# Changing a minibinder against a DUF1667 domain-containing protein

Our target was a DUF1667 domain-containing protein from Chloroflexota.

Target sequence: MNTTLICIVCPVSCPCDVEWTQEDGVIKVENNQCKLAFEYVEGELFDPRRMLTTSVPVDGGNWPLVSVKTHVPIPKDQMLEAMKAIEGIRAEAPIKVGDVIVPDLLGTGSDLVATRNVTTV

Starting binder sequence: GAEEEYFKKIREYLEALKSEEKYAKYAERELKRLERIIKEGSEEEKFFYGNLYMEGFHEFEDLIEDPEVRKIHAEIMEKIREIFFKYVKEQ

The predicted pose of the binder on its target:
């Protein structure tokens, strides 16, 4: 089977042409700039996952929002539900980089963690 | 819809930053990325990069020196977040 996938490992965004089968997995990848594309394409075909990044409102902080991300990628098909679950969540200052804002988001095994400090006002 | 409103608001903010000499290089780089994503991205890719703008604007905060500009940026970020969650709901 042949599929074109955009590699998102780096800003180059290579348009990879991929030959694959269910039995053999990824057979060939073309138009990639590096070998990391092979692993990316394999995951994208058989277990697509995404880092989720967004913001959460902060009470009592020197800044009204804190940037957050999932600690590890989550299943792609759970991204919309994860965003909906995050919409109503608020955090309280102070916040340190790495603080867990939501543990085990949607039971995915990934925590939603802060990526910036927010101090109290 | 909300997708168009979201990317329009991002473009408006970056255009405003481009008019400021101190931030013009950052704004020009980000506008080029935005236009490429809008022109070439699938709906899924646009949604993915939309999430990245939420995080990327927070990184820009470290470059803002003027306290009044920081307050304006914070207000814009709250508005952009509101619009983005409307976009999420439309998915």

All the structures and outcomes here were computed from models of the binding interface, and none was measured.

## The binder's third and fourth helices

The first trial was H58L, in the binder's third helix, and predicted binding stayed about the same. Leucine replaced a ring capable of hydrogen bonding with a purely hydrophobic side chain. Neither version could be placed reliably on the target, so we had no contacts to compare. The starting design remained our baseline, the best design so far.

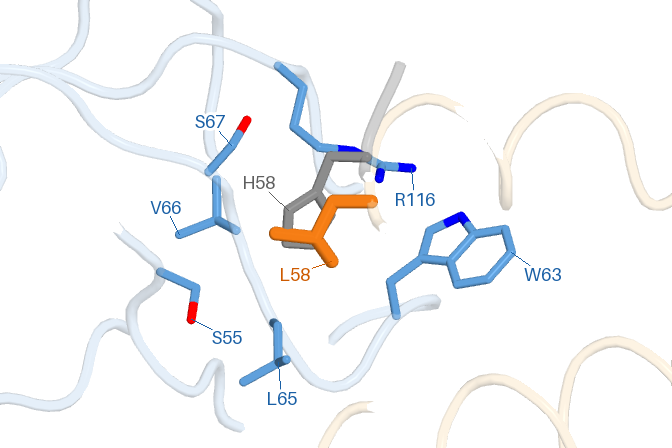
The binder's H58L change near target S55, L65, S67 and R116, with the old side chain in gray, the new one in orange and target residues in blue. Throughout, dashed lines are the polar contacts of just the one model drawn; only those that persist from model to model count as bonds in the text.

Over in the fourth helix, F85L made a poorer predicted binder. The position stayed hydrophobic but gave up its aromatic ring and some bulk. With the binder's placement uncertain before and after, we could not tie the loss to any contact.

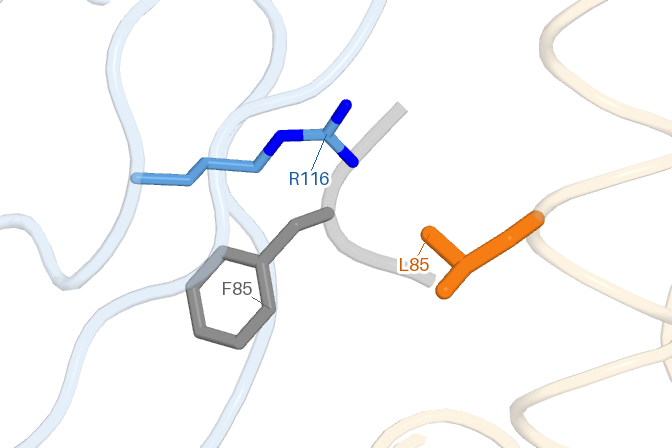
F85L and target R116, with the old binder laid onto the new pose.

One turn back along that helix, R81L was predicted to be harmless, though no improvement. Trading a long, positively charged arginine for leucine was a substantial chemical change, yet the binder still found no definite position. The baseline kept its arginine.

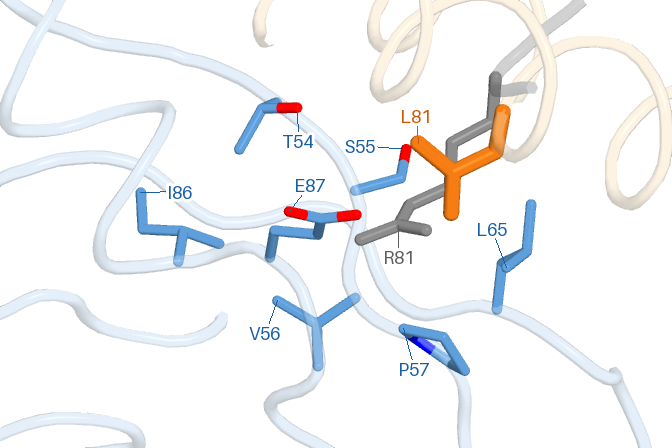
R81L, shown with target residues including S55, P57, L65 and E87.

The next trial combined M54Y+E55L+V88L, and predicted affinity decreased. The third helix gained an aromatic ring and exchanged an acid for leucine, while the fourth gained a slightly larger hydrophobic side chain. No dependable pose emerged, and because the changes came together, we could not blame any one of them.

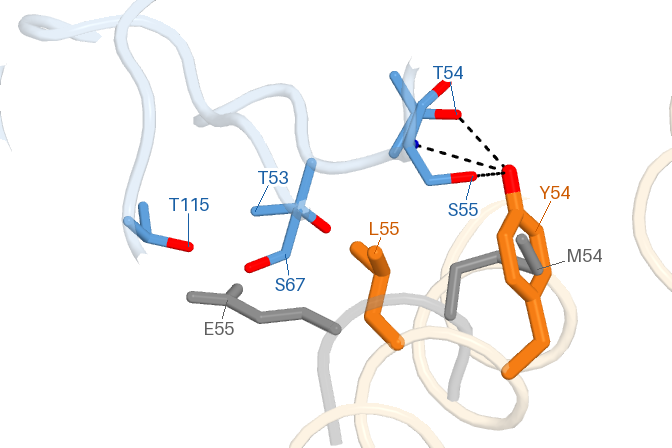
The binder's M54Y+E55L changes, with target T53, T54, S55, S67 and T115.

With M77V, in the fourth helix, predicted affinity was essentially unchanged. A flexible methionine became a shorter, branched valine, a residue generally less comfortable in a helix. The binding geometry remained unresolved, and the change was not carried forward.

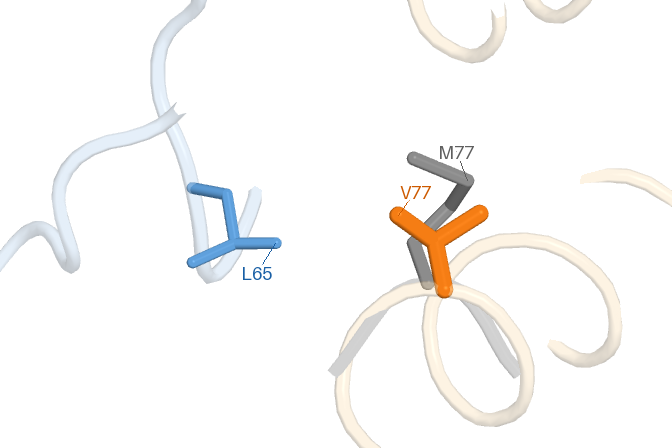
M77V on the binder, shown with L65 of the target.

F48W+F84I+F85Q was predicted to destabilize the complex. It enlarged an aromatic side chain in the third helix and removed two neighboring rings from the fourth, one in favor of polar glutamine. Losing hydrophobic surface there may have mattered, but without a trustworthy pose that was only a guess.

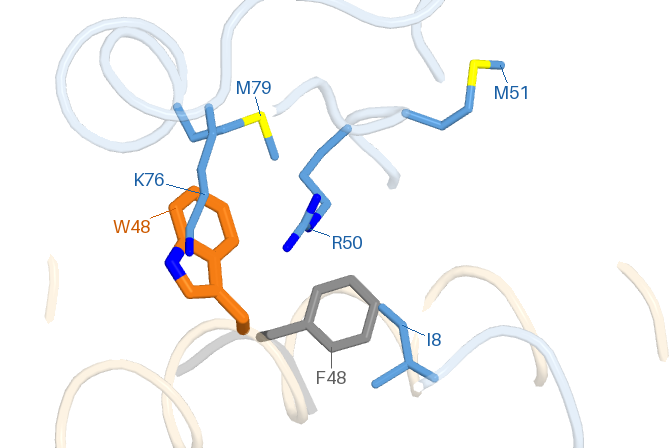
F48W, with target I8, R50, M51, K76 and M79.

Back at binder position 81, R81K gave weaker predicted binding. Lysine kept the positive charge and did worse, whereas leucine had removed it at no apparent cost. Charge alone therefore seemed a poor explanation, and there were no reliable contacts to offer another.

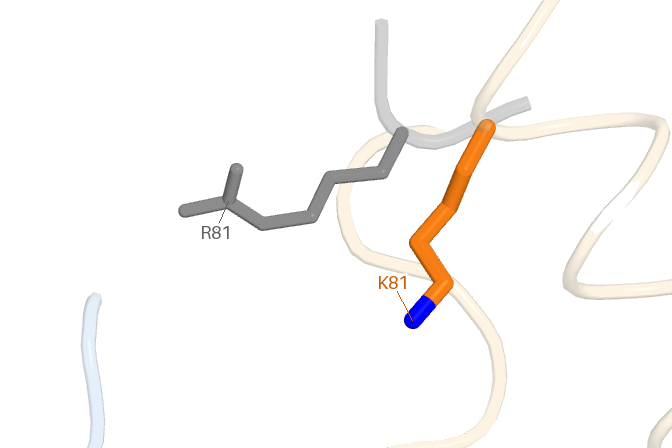
R81K, with the old binder superimposed on the new pose and no target residue near enough to draw.

Then came E44Q+E45M+R70Y, which was predicted to be harmful. Two acids in the third helix became neutral, and an arginine in the fourth became aromatic. The binder still had no settled place on the target, so the cause of the decline stayed unknown.

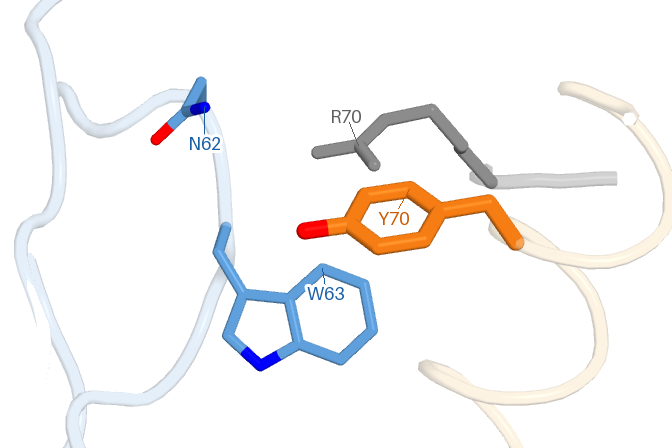
R70Y on the binder, with target N62 and W63.

D62Y, in the third helix, left us with neither a better nor a poorer predicted binder. This time we could see a contact, as the new tyrosine just grazed target R116. Aromatic rings can lie against the flat end of an arginine, but this glancing encounter brought no clear benefit, and the baseline kept D62.

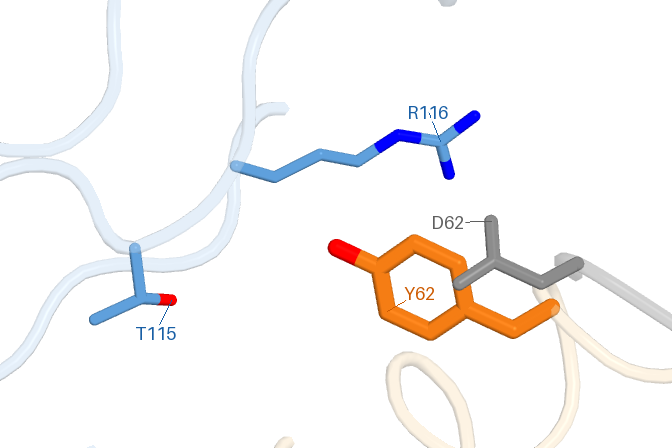
D62Y, shown with T115 and R116 of the target.

Predicted affinity decreased with R81V. Like leucine at this fourth-helix position, valine was hydrophobic and uncharged, but it was shorter and branched closer to the backbone. Its lower helix preference might have contributed, although that would not explain the lysine result, and the pose was too uncertain to tell us more.

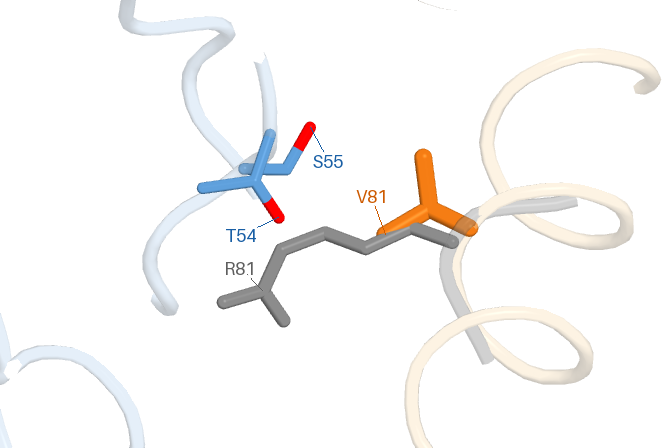
R81V with target T54 and S55, the old binder overlaid on the new pose.

E78D, also in the fourth helix, produced a poorer predicted binder. Aspartate retained the negative charge on a side chain one carbon shorter. Reduced reach or a less stable helix were both plausible reasons, but no firm contacts distinguished them. Our baseline was still the starting design.

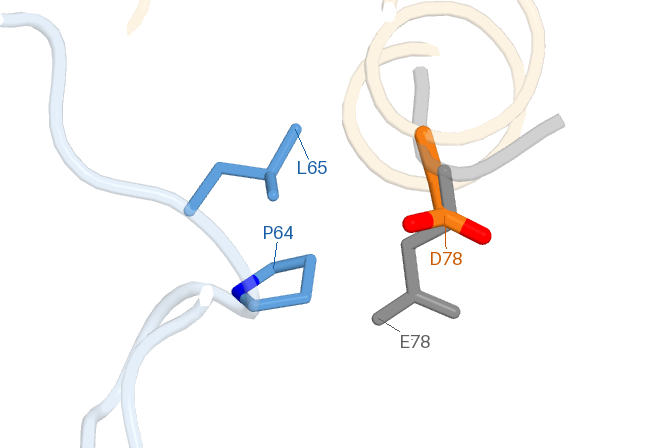
E78D on the binder, with target P64 and L65.

## The target strand from T53 to S55

E55S, in the binder's third helix, was predicted to stabilize the complex greatly. The binder now took up a well-defined position, with its new S55 hydrogen bonding to target T53 and resting against target T53 and T54.

Why might serine have suited this spot? A small hydroxyl-bearing side chain could let the helix approach the strand closely while offering threonine a hydrogen-bonding partner. Glutamate may have been too long, or too costly to bury with its charge. Leucine, bulkier and lacking a hydroxyl, had not helped either, though it came with other changes. E55S was carried forward as the new baseline.

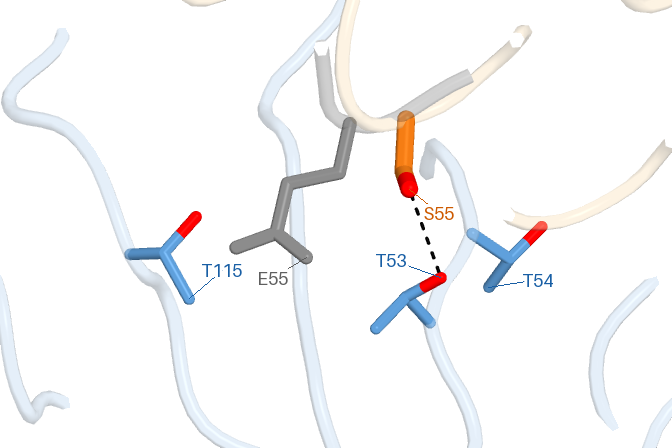
The binder's E55S change, with target T53, T54 and T115.

One turn along the same helix, H58E weakened predicted binding. In the baseline, H58 hydrogen bonded to the target's S55, lay against target S55, L65 and S67, and made a backbone hydrogen bond with target R116. Glutamate only brushed target S67, T115 and R116. Elsewhere, binder E61 gained packing against target R116, but the binder's S55 lost its packing against target T53.

A charged carboxylate was probably a poor substitute for a ring on this largely uncharged patch of strands. The earlier tolerance of H58L told us little, since that binder had no defined pose to lose. We kept the histidine.

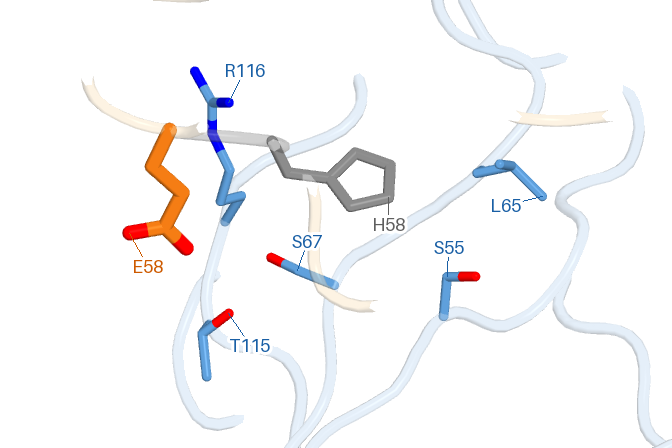
H58E, shown with target S55, L65, S67, T115 and R116.

## Around target W63, K76 and R116

R70M, in the fourth helix, was predicted to be harmful. Both arginine and methionine leaned on target W63, so that contact alone did not explain the result. The differences appeared elsewhere. Binder M54 gained a backbone hydrogen bond with target S55, but binder S55 lost its hydrogen bond to target T53. Binder F47 and H58 also lost their packing against target M83 and L65, respectively.

Arginine can interact favorably with a tryptophan ring through its positive charge, so one reading was that it helped hold the binder in alignment. The baseline stayed as it was.

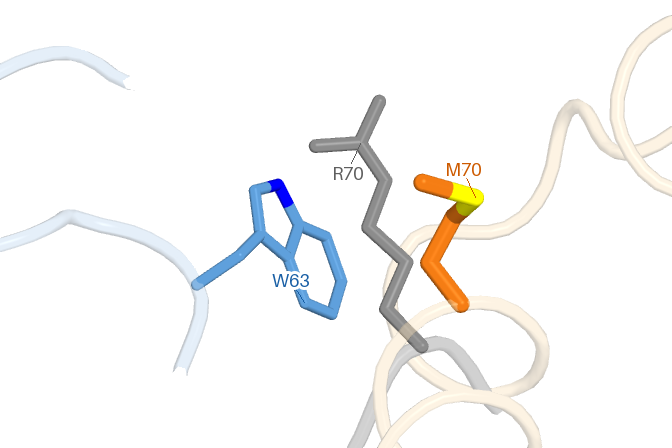
R70M and target W63, with the old binder placed onto the new pose.

With E44K+E61M+R70K, predicted affinity decreased sharply. In the baseline's third helix, E44 had packed against target K76 and formed a salt bridge with it, while E61 had touched target W63 and formed a salt bridge with target R116. Binder R70 had also rested on W63. After the changes, the binder could no longer be positioned with confidence.

Lysine at position 44 put a positive charge where an acid had faced a target lysine, and methionine at 61 removed a partner for the target's arginine. Lysine at 70 kept the charge but lacked arginine's flat end. Lost charge pairing was a reasonable suspect, although this trial could not separate the changes. None was kept.

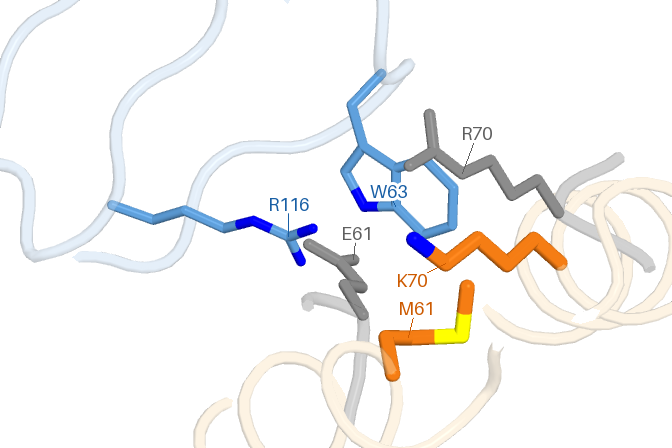
The binder's E61M+R70K changes, with target W63 and R116.

## Near target L65 and behind the contact surface

Y6L+F57Q+M77Q made a better predicted binder. Position 6, in the first helix, and position 57, in the third, had no consistent contact with the target before or after. At position 77, in the fourth helix, glutamine only skimmed target L65, just as methionine had.

The contacts that changed belonged to other residues. Binder R81 gained a hydrogen bond to target S55, while binder E44 stopped packing against target K76, and binder H58 against target L65 and S67. The substitutions may have adjusted how the helices sat together and presented their side chains, but their own contacts did not explain the gain, and no single change could take the credit. All three entered the baseline.

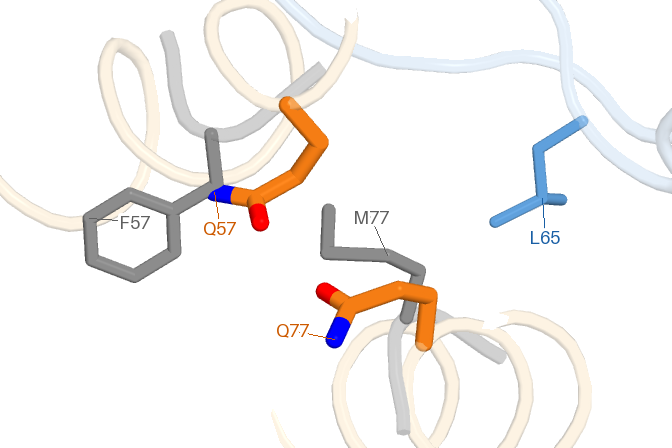
The binder's F57Q+M77Q changes, with target L65.

## The interface as a whole

The best design overall carried Y6L+E55S+F57Q+M77Q. Its predicted binding was far stronger than that of the starting design, and its interface was modelled with confidence.

Final binder sequence: GAEEELFKKIREYLEALKSEEKYAKYAERELKRLERIIKEGSEEEKFFYGNLYMSGQHEFEDLIEDPEVRKIHAEIQEKIREIFFKYVKEQ

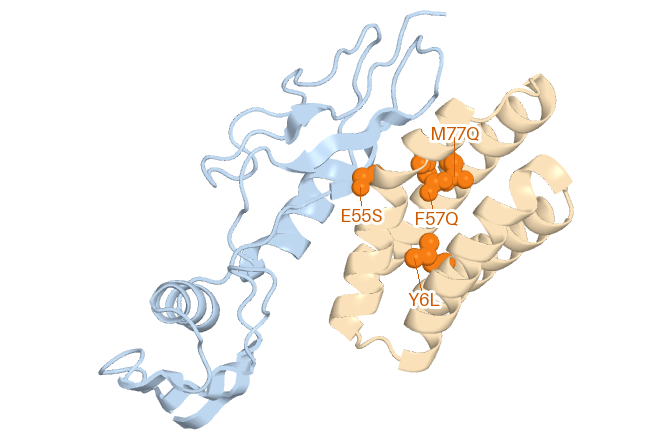
The whole final complex, with the target in pale blue, the binder in pale orange and the side chains that differ from the start as orange spheres.

So what did this target want from a binder? Most clearly, the predictions favored a small, polar side chain at binder position 55, where serine met target T53 and T54. Beside it, binder N51 hydrogen bonded to the backbone of target T53, and binder M54 lay against target T54. Histidine was favored over glutamate at position 58, where it finally rested on target R116.

Around the target's W63 loop, the models placed binder E61, R70, H73 and A74 against the tryptophan, and binder E78 against target P64 and L65. Arginine was preferred to methionine at position 70, and in the final complex it also hydrogen bonded to the backbone of target N62. Binder R81 supplied both reach and hydrogen bonds, engaging target S55 while lying along P57 and L65.

Hydrophobic side chains covered the target's helix, with binder F47 on target L80 and binder F84, F85 and V88 on target M83. Opposite charges paired binder E44 with target K76, binder D62 with target R116, and binder K89 with target E87. These were features of the best model, and none was changed on its own once the pose was defined.

The predictions argued against glutamate at binder position 55 or 58, against methionine at 70, and against removing the acids at 44 and 61 together with the arginine at 70. They favored a binder with serine against the target's threonines, arginine beside its tryptophan, hydrophobic side chains over its helix and acids facing its K76 and R116.